# Editing a nanobody against glutathione peroxidase

The target is glutathione peroxidase from Hymenoptera: MQKLIFLTVLFFCGVIGENCEDNNKKEECALAPLDQDKNWKSASTIYDFHAKDIHGNDVSLNKYRGHVCIIVNVASNCGLTDTNYRELVQLYEKYNEKEGLRILAFPSNEFGGQEPGTSVEILEFVKKYNVTFDLFEKINVNGDNAHPLWKWLKTQANGFITDDIKWNFSKFIINKEGKVVSRFAPTVDPLQMESELKKYF

The starting nanobody, numbered sequentially rather than by an antibody scheme: QVQLQESGGGLVQPGGSLRLSCAASGFTSLIVLMYWVRQAPEKGLEWVSTININGGSTYYKDSVKGRFTVSRDNAKNTLYLQMNSLKPEDAAQYYCATEVPGPGGREYRGQGTQVTVSS

Predicted complex (target, then binder):
């Protein structure tokens, strides 16, 4: 009795998922997260990407749909570190519950070797700032080995002499539709971004 | 009044060396990062290297690692790019650049200095 009903339900869910994989004209059928190494140039939003969090779990960025996000590359041993972590935490505490702000922090060791630590060491380091926003696994942000999300982010902003990430603590504001709306250089402190951030809540 | 003045370009044979200088004025209390960028004929601007002025930490484009060295003399407010083992593909107008802190992050660059590599 219930076996035939379950098979019918599983058939609809399974067939829809598999058919969407081959004939995608809708975003729900896109395989962009699975093909991001080859197809990152075709992405429309951050929701087309996935990345490993700092615990090693593969996370689809679709989970951030409907939230204003800050995406930032971070390091523990930089002269900019203390101010950036303190002020990112202040923005998060102010806007996370009321406005749904999310902060996605990506460690990178590219700039002066200033993030040499393991995920465990990075998690221990950020405890002094009471970080509760999202940390990701350490990645590259420039060059052929850059994470596909960061290759795409660099193409989405204007006003810089070159698109390359220049140092630790480059910041991107992402609107509720997953689009890049602003990019800020490393020397712009997080609280200096607040007036721009508020435009998108 | 942010001012950046590059110098030290010239003609060099492949395998040769040049040292570029960038004199900076009008913003030393605000400078944290300085860069070298270059533009070859018919190409866009290409980032070459970054230096954190206070700590002396550096970062290089892969194609110049081991050949180029960025350094600074804080007493003279001067940035240097030592270019060794120069290749024809390094021929370009070289600019130093920096950011001035503030909303929107404004970048400044100088007028550039020409590096020509030819046999």
């Amino acid at each position: 009795m219930q076996k035939l009903i379950f098979l019918t339900v599983l058939f609809f869910c399974g067939v829809i998922g598999e058919n969407c994989e081959d004939n995608n004209k809708k975003e729900e059928c896109a395989l962009a997260p699975l093909d991001q190494d080859k197809n990152w140039k075709s992405a429309s939003t951050i929701y087309d990407f996935h990345a490993k969090d700092i615990h090693g779990n593969d996370v689809s960025l679709n989970k951030y749909r409907g939230h204003v996000c800050i995406i930032v590359n971070v390091a523990s041993n930089c002269g900019l570190t203390d101010t950036n972590y303190r002020e990112l935490v202040q923005l998060y505490e102010k806007y996370n519950e009321k406005e749904g702000l999310r902060i996605l922090a990506f460690p990178s060791n590219e700039f002066g070797g200033q993030e040499p630590g393991t995920s465990v060491e990075i998690l221990e380091f950020v405890k002094k700032y009471n970080v509760t926003f999202d940390l990701f696994e350490k990645i590259n942000v420039n060059g052929d080995n850059a994470h596909p999300l960061w290759k795409w982010l660099k193409t989405q902003a204007n006003g810089f002499i070159t698109d390359d990430i220049k140092w630790n603590f480059s910041k991107f504001i992402i609107n509720k539709e997953g689009k890049v709306v602003s990019r800020f250089a490393p020397t712009v402190d997080p609280l200096q971004m607040e007036s721009e951030l508020k435009k998108y809540f | 009044q942010v001012q950046l003045q590059e110098s030290g370009g010239g003609l060099v044979q492949p395998g040769g060396s040049l040292r570029l200088s960038c004199a900076a004025s009008g913003f030393t209390s605000l400078i944290v990062l300085m860069y070298w960028v270059r533009q070859a004929p018919e190409k866009g601007l290409e980032w070459v290297s970054t230096i954190n002025i206070n700590g002396g930490s550096t970062y290089y484009k892969d194609s110049v690692k081991g050949r180029f060295t960025v350094s600074r003399d804080n007493a003279k407010n001067t940035l240097y790019l030592q270019m060794n083992s120069l290749k024809p593909e390094d021929a370009a107008q070289y600019y130093c650049a920096t950011e001035v802190p503030g909303p929107g992050g404004r970048e400044y660059r100088g007028q550039g200095t020409q590096v020509t590599v030819s046999s």

All structures and binding outcomes here are computed predictions, not measurements.

## P101K

In the binder's CDR3, P101 rests against target T187. With P101K, predicted binding stays about level with the starting design, which remains the running best. The lysine forms a salt bridge with target D189, but hydrogen bonds to target K166 and E110 disappear elsewhere, so gains and losses may cancel.

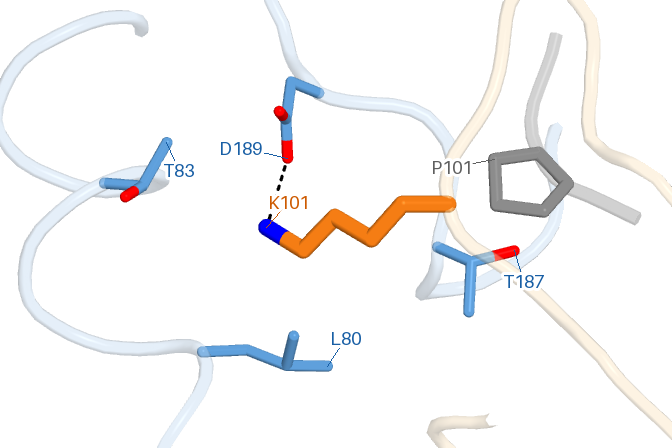
P101K near target T187 and D189, with the old side chain gray, the new one orange and target residues blue. In every panel, a dashed line is a polar contact in that particular model; only those that persist from model to model count as bonds in the text.

## Y59W and E99L

Y59 in CDR2 hydrogen-bonds to target E110 and N142 and contacts F111 and W167, while E99 in CDR3 hydrogen-bonds to target T187. According to the prediction, this mutant binds far worse than the running best. No reliable pose emerges, so contacts cannot show which edit is responsible.

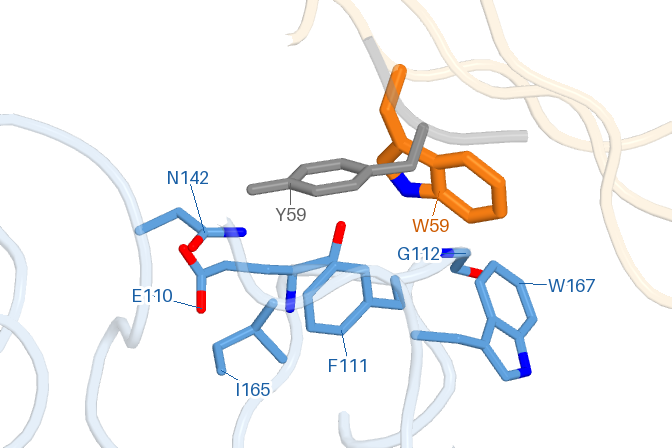
Y59W near target E110, F111, N142 and W167.

## S57V and G105D

S57 in CDR2 hydrogen-bonds to target Q114 and leans on W167, and G105 in CDR3 grazes target V188. This pair is expected to weaken the interaction. Valine still meets target W167 but has no hydroxyl for Q114, a plausible cost. D105 finds no steady partner, and its share is unknown.

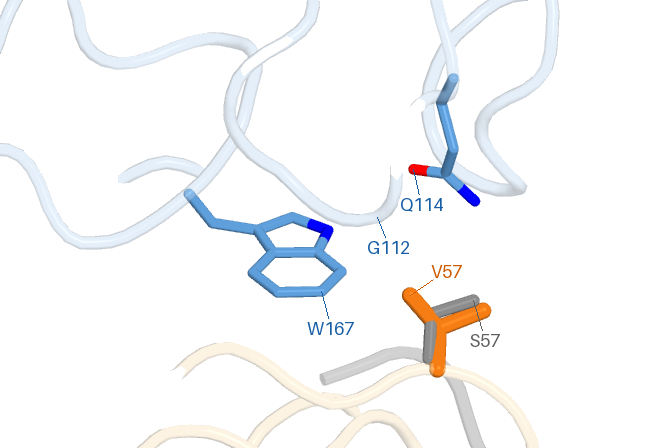
S57V beside target G112, Q114 and W167.

## S57F and Y108W

The same serine changes, along with Y108 in CDR3, which brushes target I161. Relative to the running best, predicted binding deteriorates sharply. The complex cannot be modelled with confidence. Phenylalanine may crowd a small polar site, but W108 could also contribute.

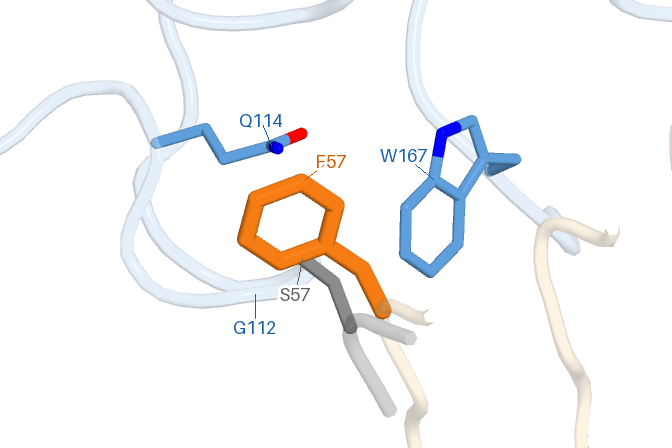
S57F beside target G112, Q114 and W167.

## G55D

G55 in CDR2 has no steady target contact. The prediction has G55D binding better than the running best, so it is carried forward. The aspartate only skims target G79 and Q114. Elsewhere, binder T58 gains a backbone hydrogen bond with target G112, and binder Y35 and A97 reach target F160, though other contacts lapse. The benefit may come from how the loop settles.

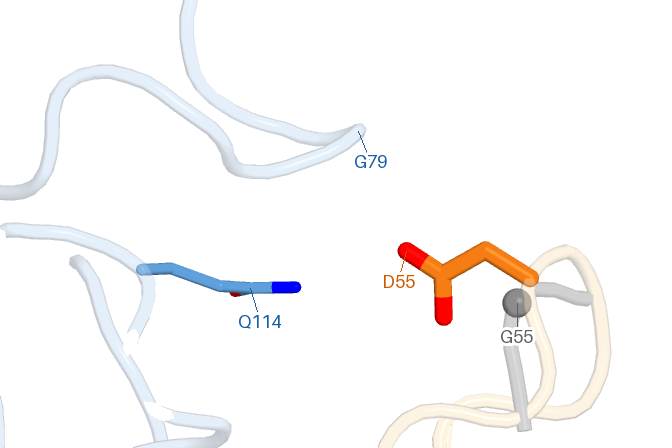
G55D near target G79 and Q114.

## V32Y and P101K

V32 in CDR1 lightly touches target L80 and T187, and binder P101 also lies against T187. Together, these edits strengthen the modelled interaction, and both are kept. Y32 now sits firmly against target L80 and T187, while K101 retains the T187 contact. The larger ring plausibly fills space that valine leaves open, though neither edit is isolated here.

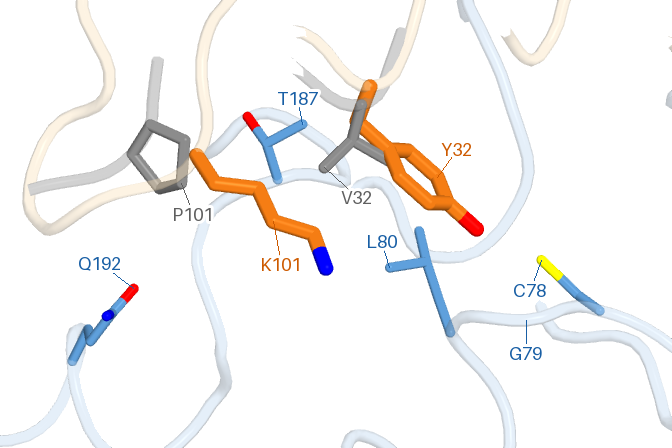
V32Y and P101K near target L80, T187 and Q192.

## D55T, E99I and P103T

Binder D55 grazes target Q114, while in CDR3, E99 now contacts target F160 and P103 contacts target Q192. With these edits, computed binding falls far below the running best. I99 reaches target K166 and T187, but neither threonine holds a contact. The damage cannot be assigned to one edit.

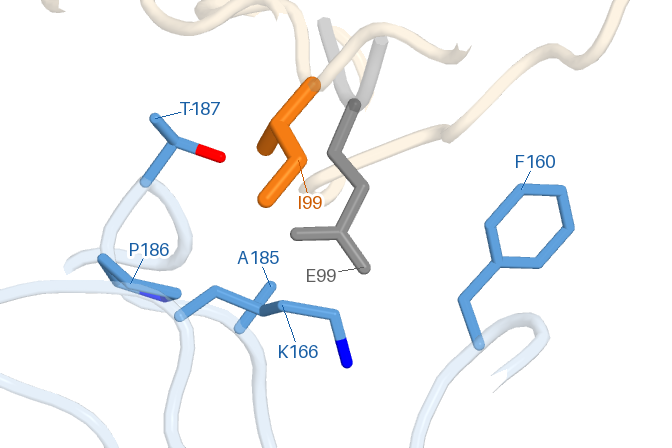
E99I near target F160, K166 and T187.

## Y59H and G102K

Binder Y59 bonds to target E110 and N142, and G102 in CDR3 skims target T187, V188 and Q192. This mutant is predicted to bind far worse than the running best. Histidine keeps target E110 and F111 but loses N142 and W167, while K102 makes only glancing contacts. The smaller ring may be unable to span the tyrosine's site.

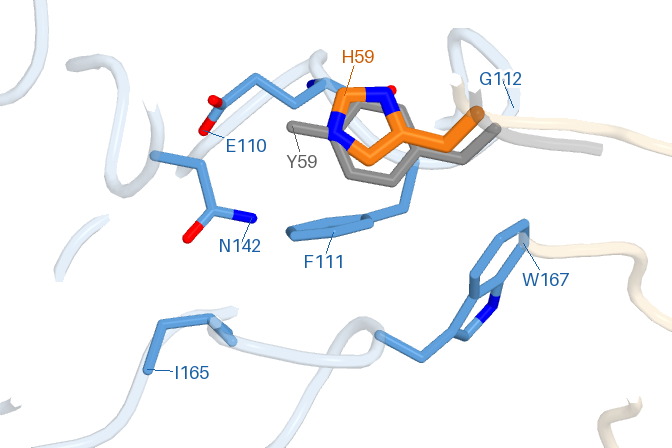
Y59H near target E110, F111, N142 and W167.

## K101P

Binder K101, lying against target T187, reverts to proline. The reversal weakens the predicted interaction, so lysine stays. Proline only brushes target T187 and Q192. Since P101K makes little difference in the starting design, lysine's value seems to depend on its surroundings, which now include Y32 and D55.

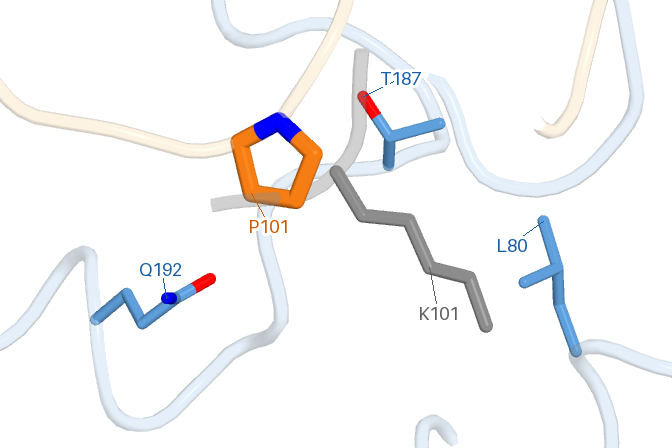
K101P near target L80, T187 and Q192.

## E99L

Binder E99 touches target F160 but no longer hydrogen-bonds to T187. With E99L alone, predicted binding improves, giving a new running best. Leucine settles against target A185, P186 and T187, a largely nonpolar patch that probably suits it better than an unpaired charge. The earlier collapse with Y59W may therefore reflect the tryptophan or the different background.

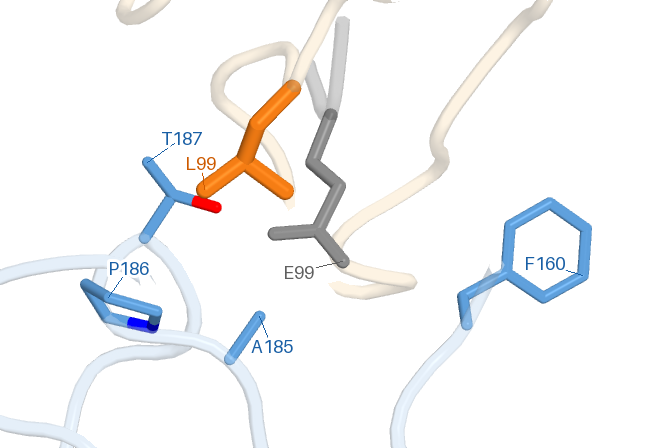
E99L near target F160, A185, P186 and T187.

## Y35D, N52V and G105E

Y35 in CDR1 contacts target K166, N52 in CDR2 contacts target W167, and binder G105 skims the stretch around target T187. The calculation has this mutant binding far worse than the running best. V52 keeps its contact, E105 grazes target F160, and D35 has no steady partner. Aspartate may be too short to replace the ring against target K166, despite its complementary charge.

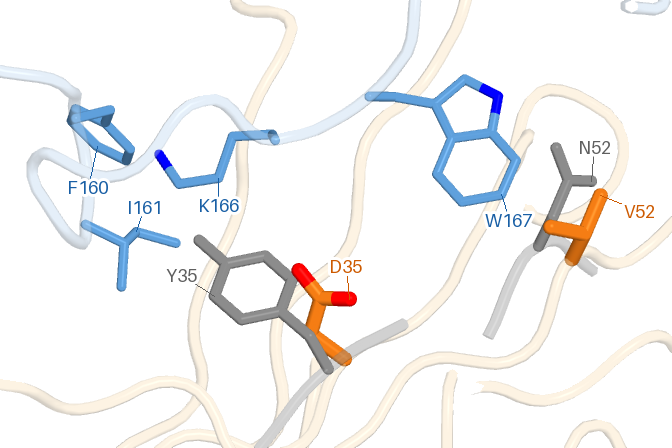
Y35D and N52V near target F160, K166 and W167.

## I53V, N54D and P103D

I53 and N54 in CDR2 make no steady target contact, and binder P103 rests on target Q192. The trio is predicted to strengthen the interaction, and all three are carried forward. None of the new residues holds a target contact, so direct contacts do not explain the gain. It may be indirect: binder E107 gains a salt bridge with target K166, binder L99 shifts onto that lysine, and binder Y32 reaches target W167.

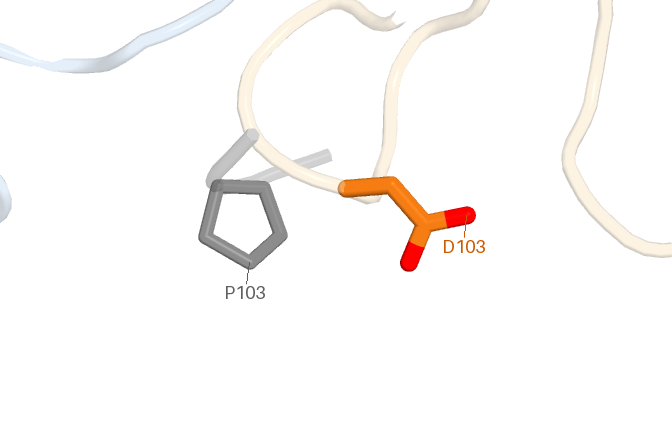
P103D, with the old binder laid onto the new pose and no target residue close enough to draw.

## T28I, Y32L and L99E

T28 in CDR1 has no steady partner, binder Y32 spans target L80, W167 and T187, and binder L99 contacts target K166 and T187. Against the running best, modelled binding deteriorates greatly. I28 stays uninvolved, L32 misses target W167, and E99 returns to target F160. The salt bridge to target K166 also goes. Losing the ring and restoring the charge could both contribute.

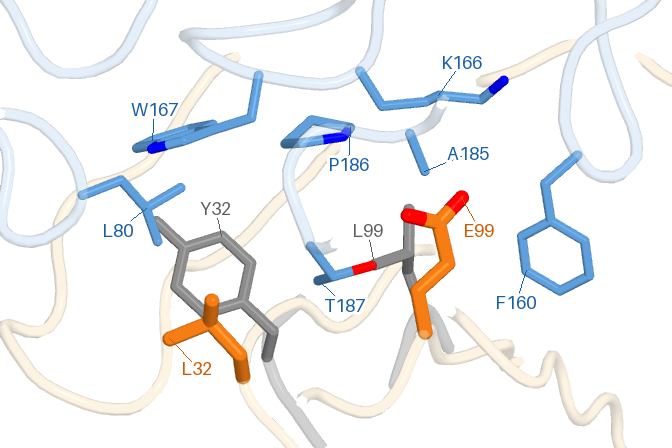
Y32L and L99E near target L80, F160, K166, W167 and T187.

## E107F

E107 in CDR3 lies against target F160 and pairs with target K166. According to the prediction, E107F binds far worse than the running best. Phenylalanine contacts target F160 and I161 but cannot form the salt bridge, and binder Y32 and Y59 both lose target W167. The charge pair probably helps position the wider interface.

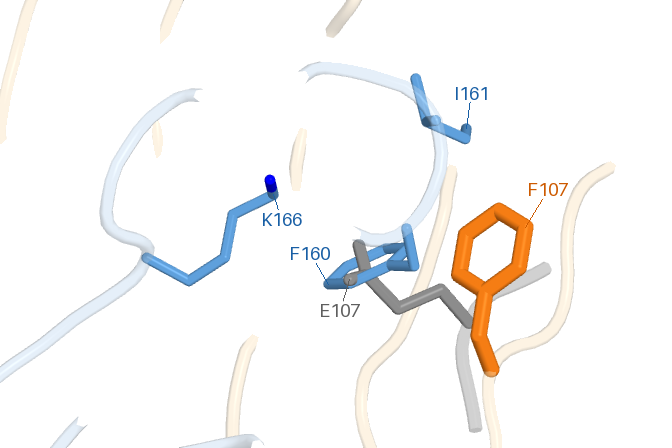
E107F beside target F160, I161 and K166.

## D55S and T58Y

In CDR2, D55 now hydrogen-bonds to target Q114, and T58 brushes target G112 and W167. These edits weaken the computed interaction. S55 only grazes target Q114, Y58 gains nothing from its bulk, and neighbouring Y59 loses its bonds to target E110 and N142. Disturbing this polar network is a likely cost, whichever edit causes it.

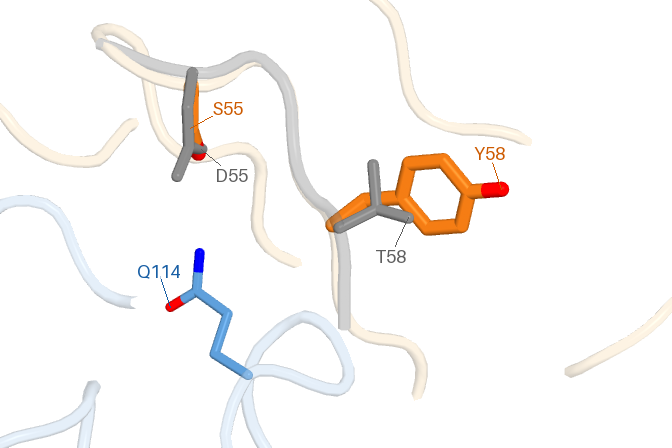
D55S and T58Y with target Q114.

## A97V, L99F and E107R

In CDR3, A97 skims target I161, L99 contacts target K166 and T187, and E107 pairs with that same lysine. With these edits, predicted binding drops far below the running best. There is no trustworthy pose to inspect. Arginine may repel target K166, and the two larger nonpolar side chains may add crowding.

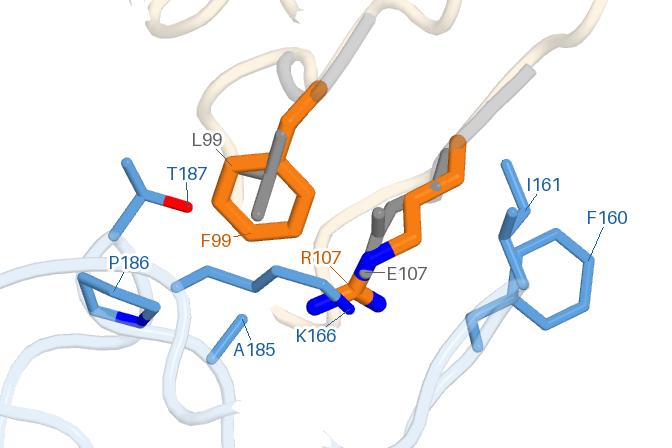
L99F and E107R laid onto the earlier design's pose, near target F160, K166 and T187.

## What this target wants from a binder

The overall best carries V32Y, I53V, N54D, G55D, E99L, P101K and P103D. It has a confidently modelled interface and is predicted to bind far better than the start.

Its sequence: QVQLQESGGGLVQPGGSLRLSCAASGFTSLIYLMYWVRQAPEKGLEWVSTINVDDGSTYYKDSVKGRFTVSRDNAKNTLYLQMNSLKPEDAAQYYCATLVKGDGGREYRGQGTQVTVSS

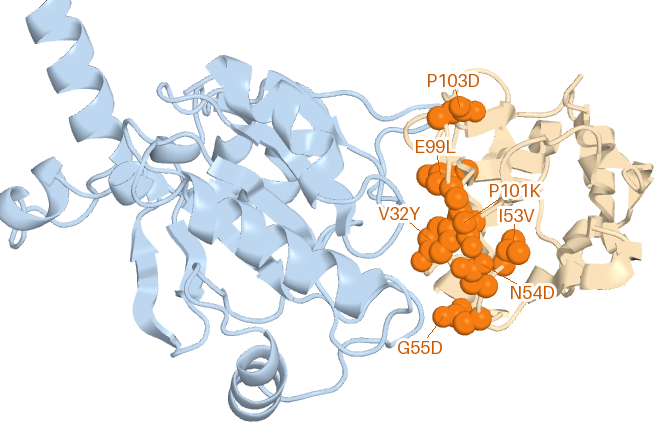
The whole final complex, with the target pale blue, the binder pale orange and side chains that differ from the start as orange spheres.

The predictions favor a binder that surrounds target K166 and W167. Binder L33, Y35 and L99 line the lysine, while acidic E107 pairs with its charge. Binder Y32, L33, T50, N52, S57 and Y59 enclose the tryptophan, with Y32 also reaching target L80 and T187.

In CDR2, they favor small polar D55 and S57 for target Q114, and tyrosine at 59 for target E110 and N142. In CDR3, leucine at 99 and lysine at 101 help near target T187, at least in the later backgrounds. Framework V37, L45 and R109 cover target I161, though they go untested.

The clearest thing to avoid is trading the acid at 107 for hydrophobic bulk. Mutants that replace Y35, S57 or Y59 also fare worse in the predictions, but each carries other edits, so those warnings are less certain.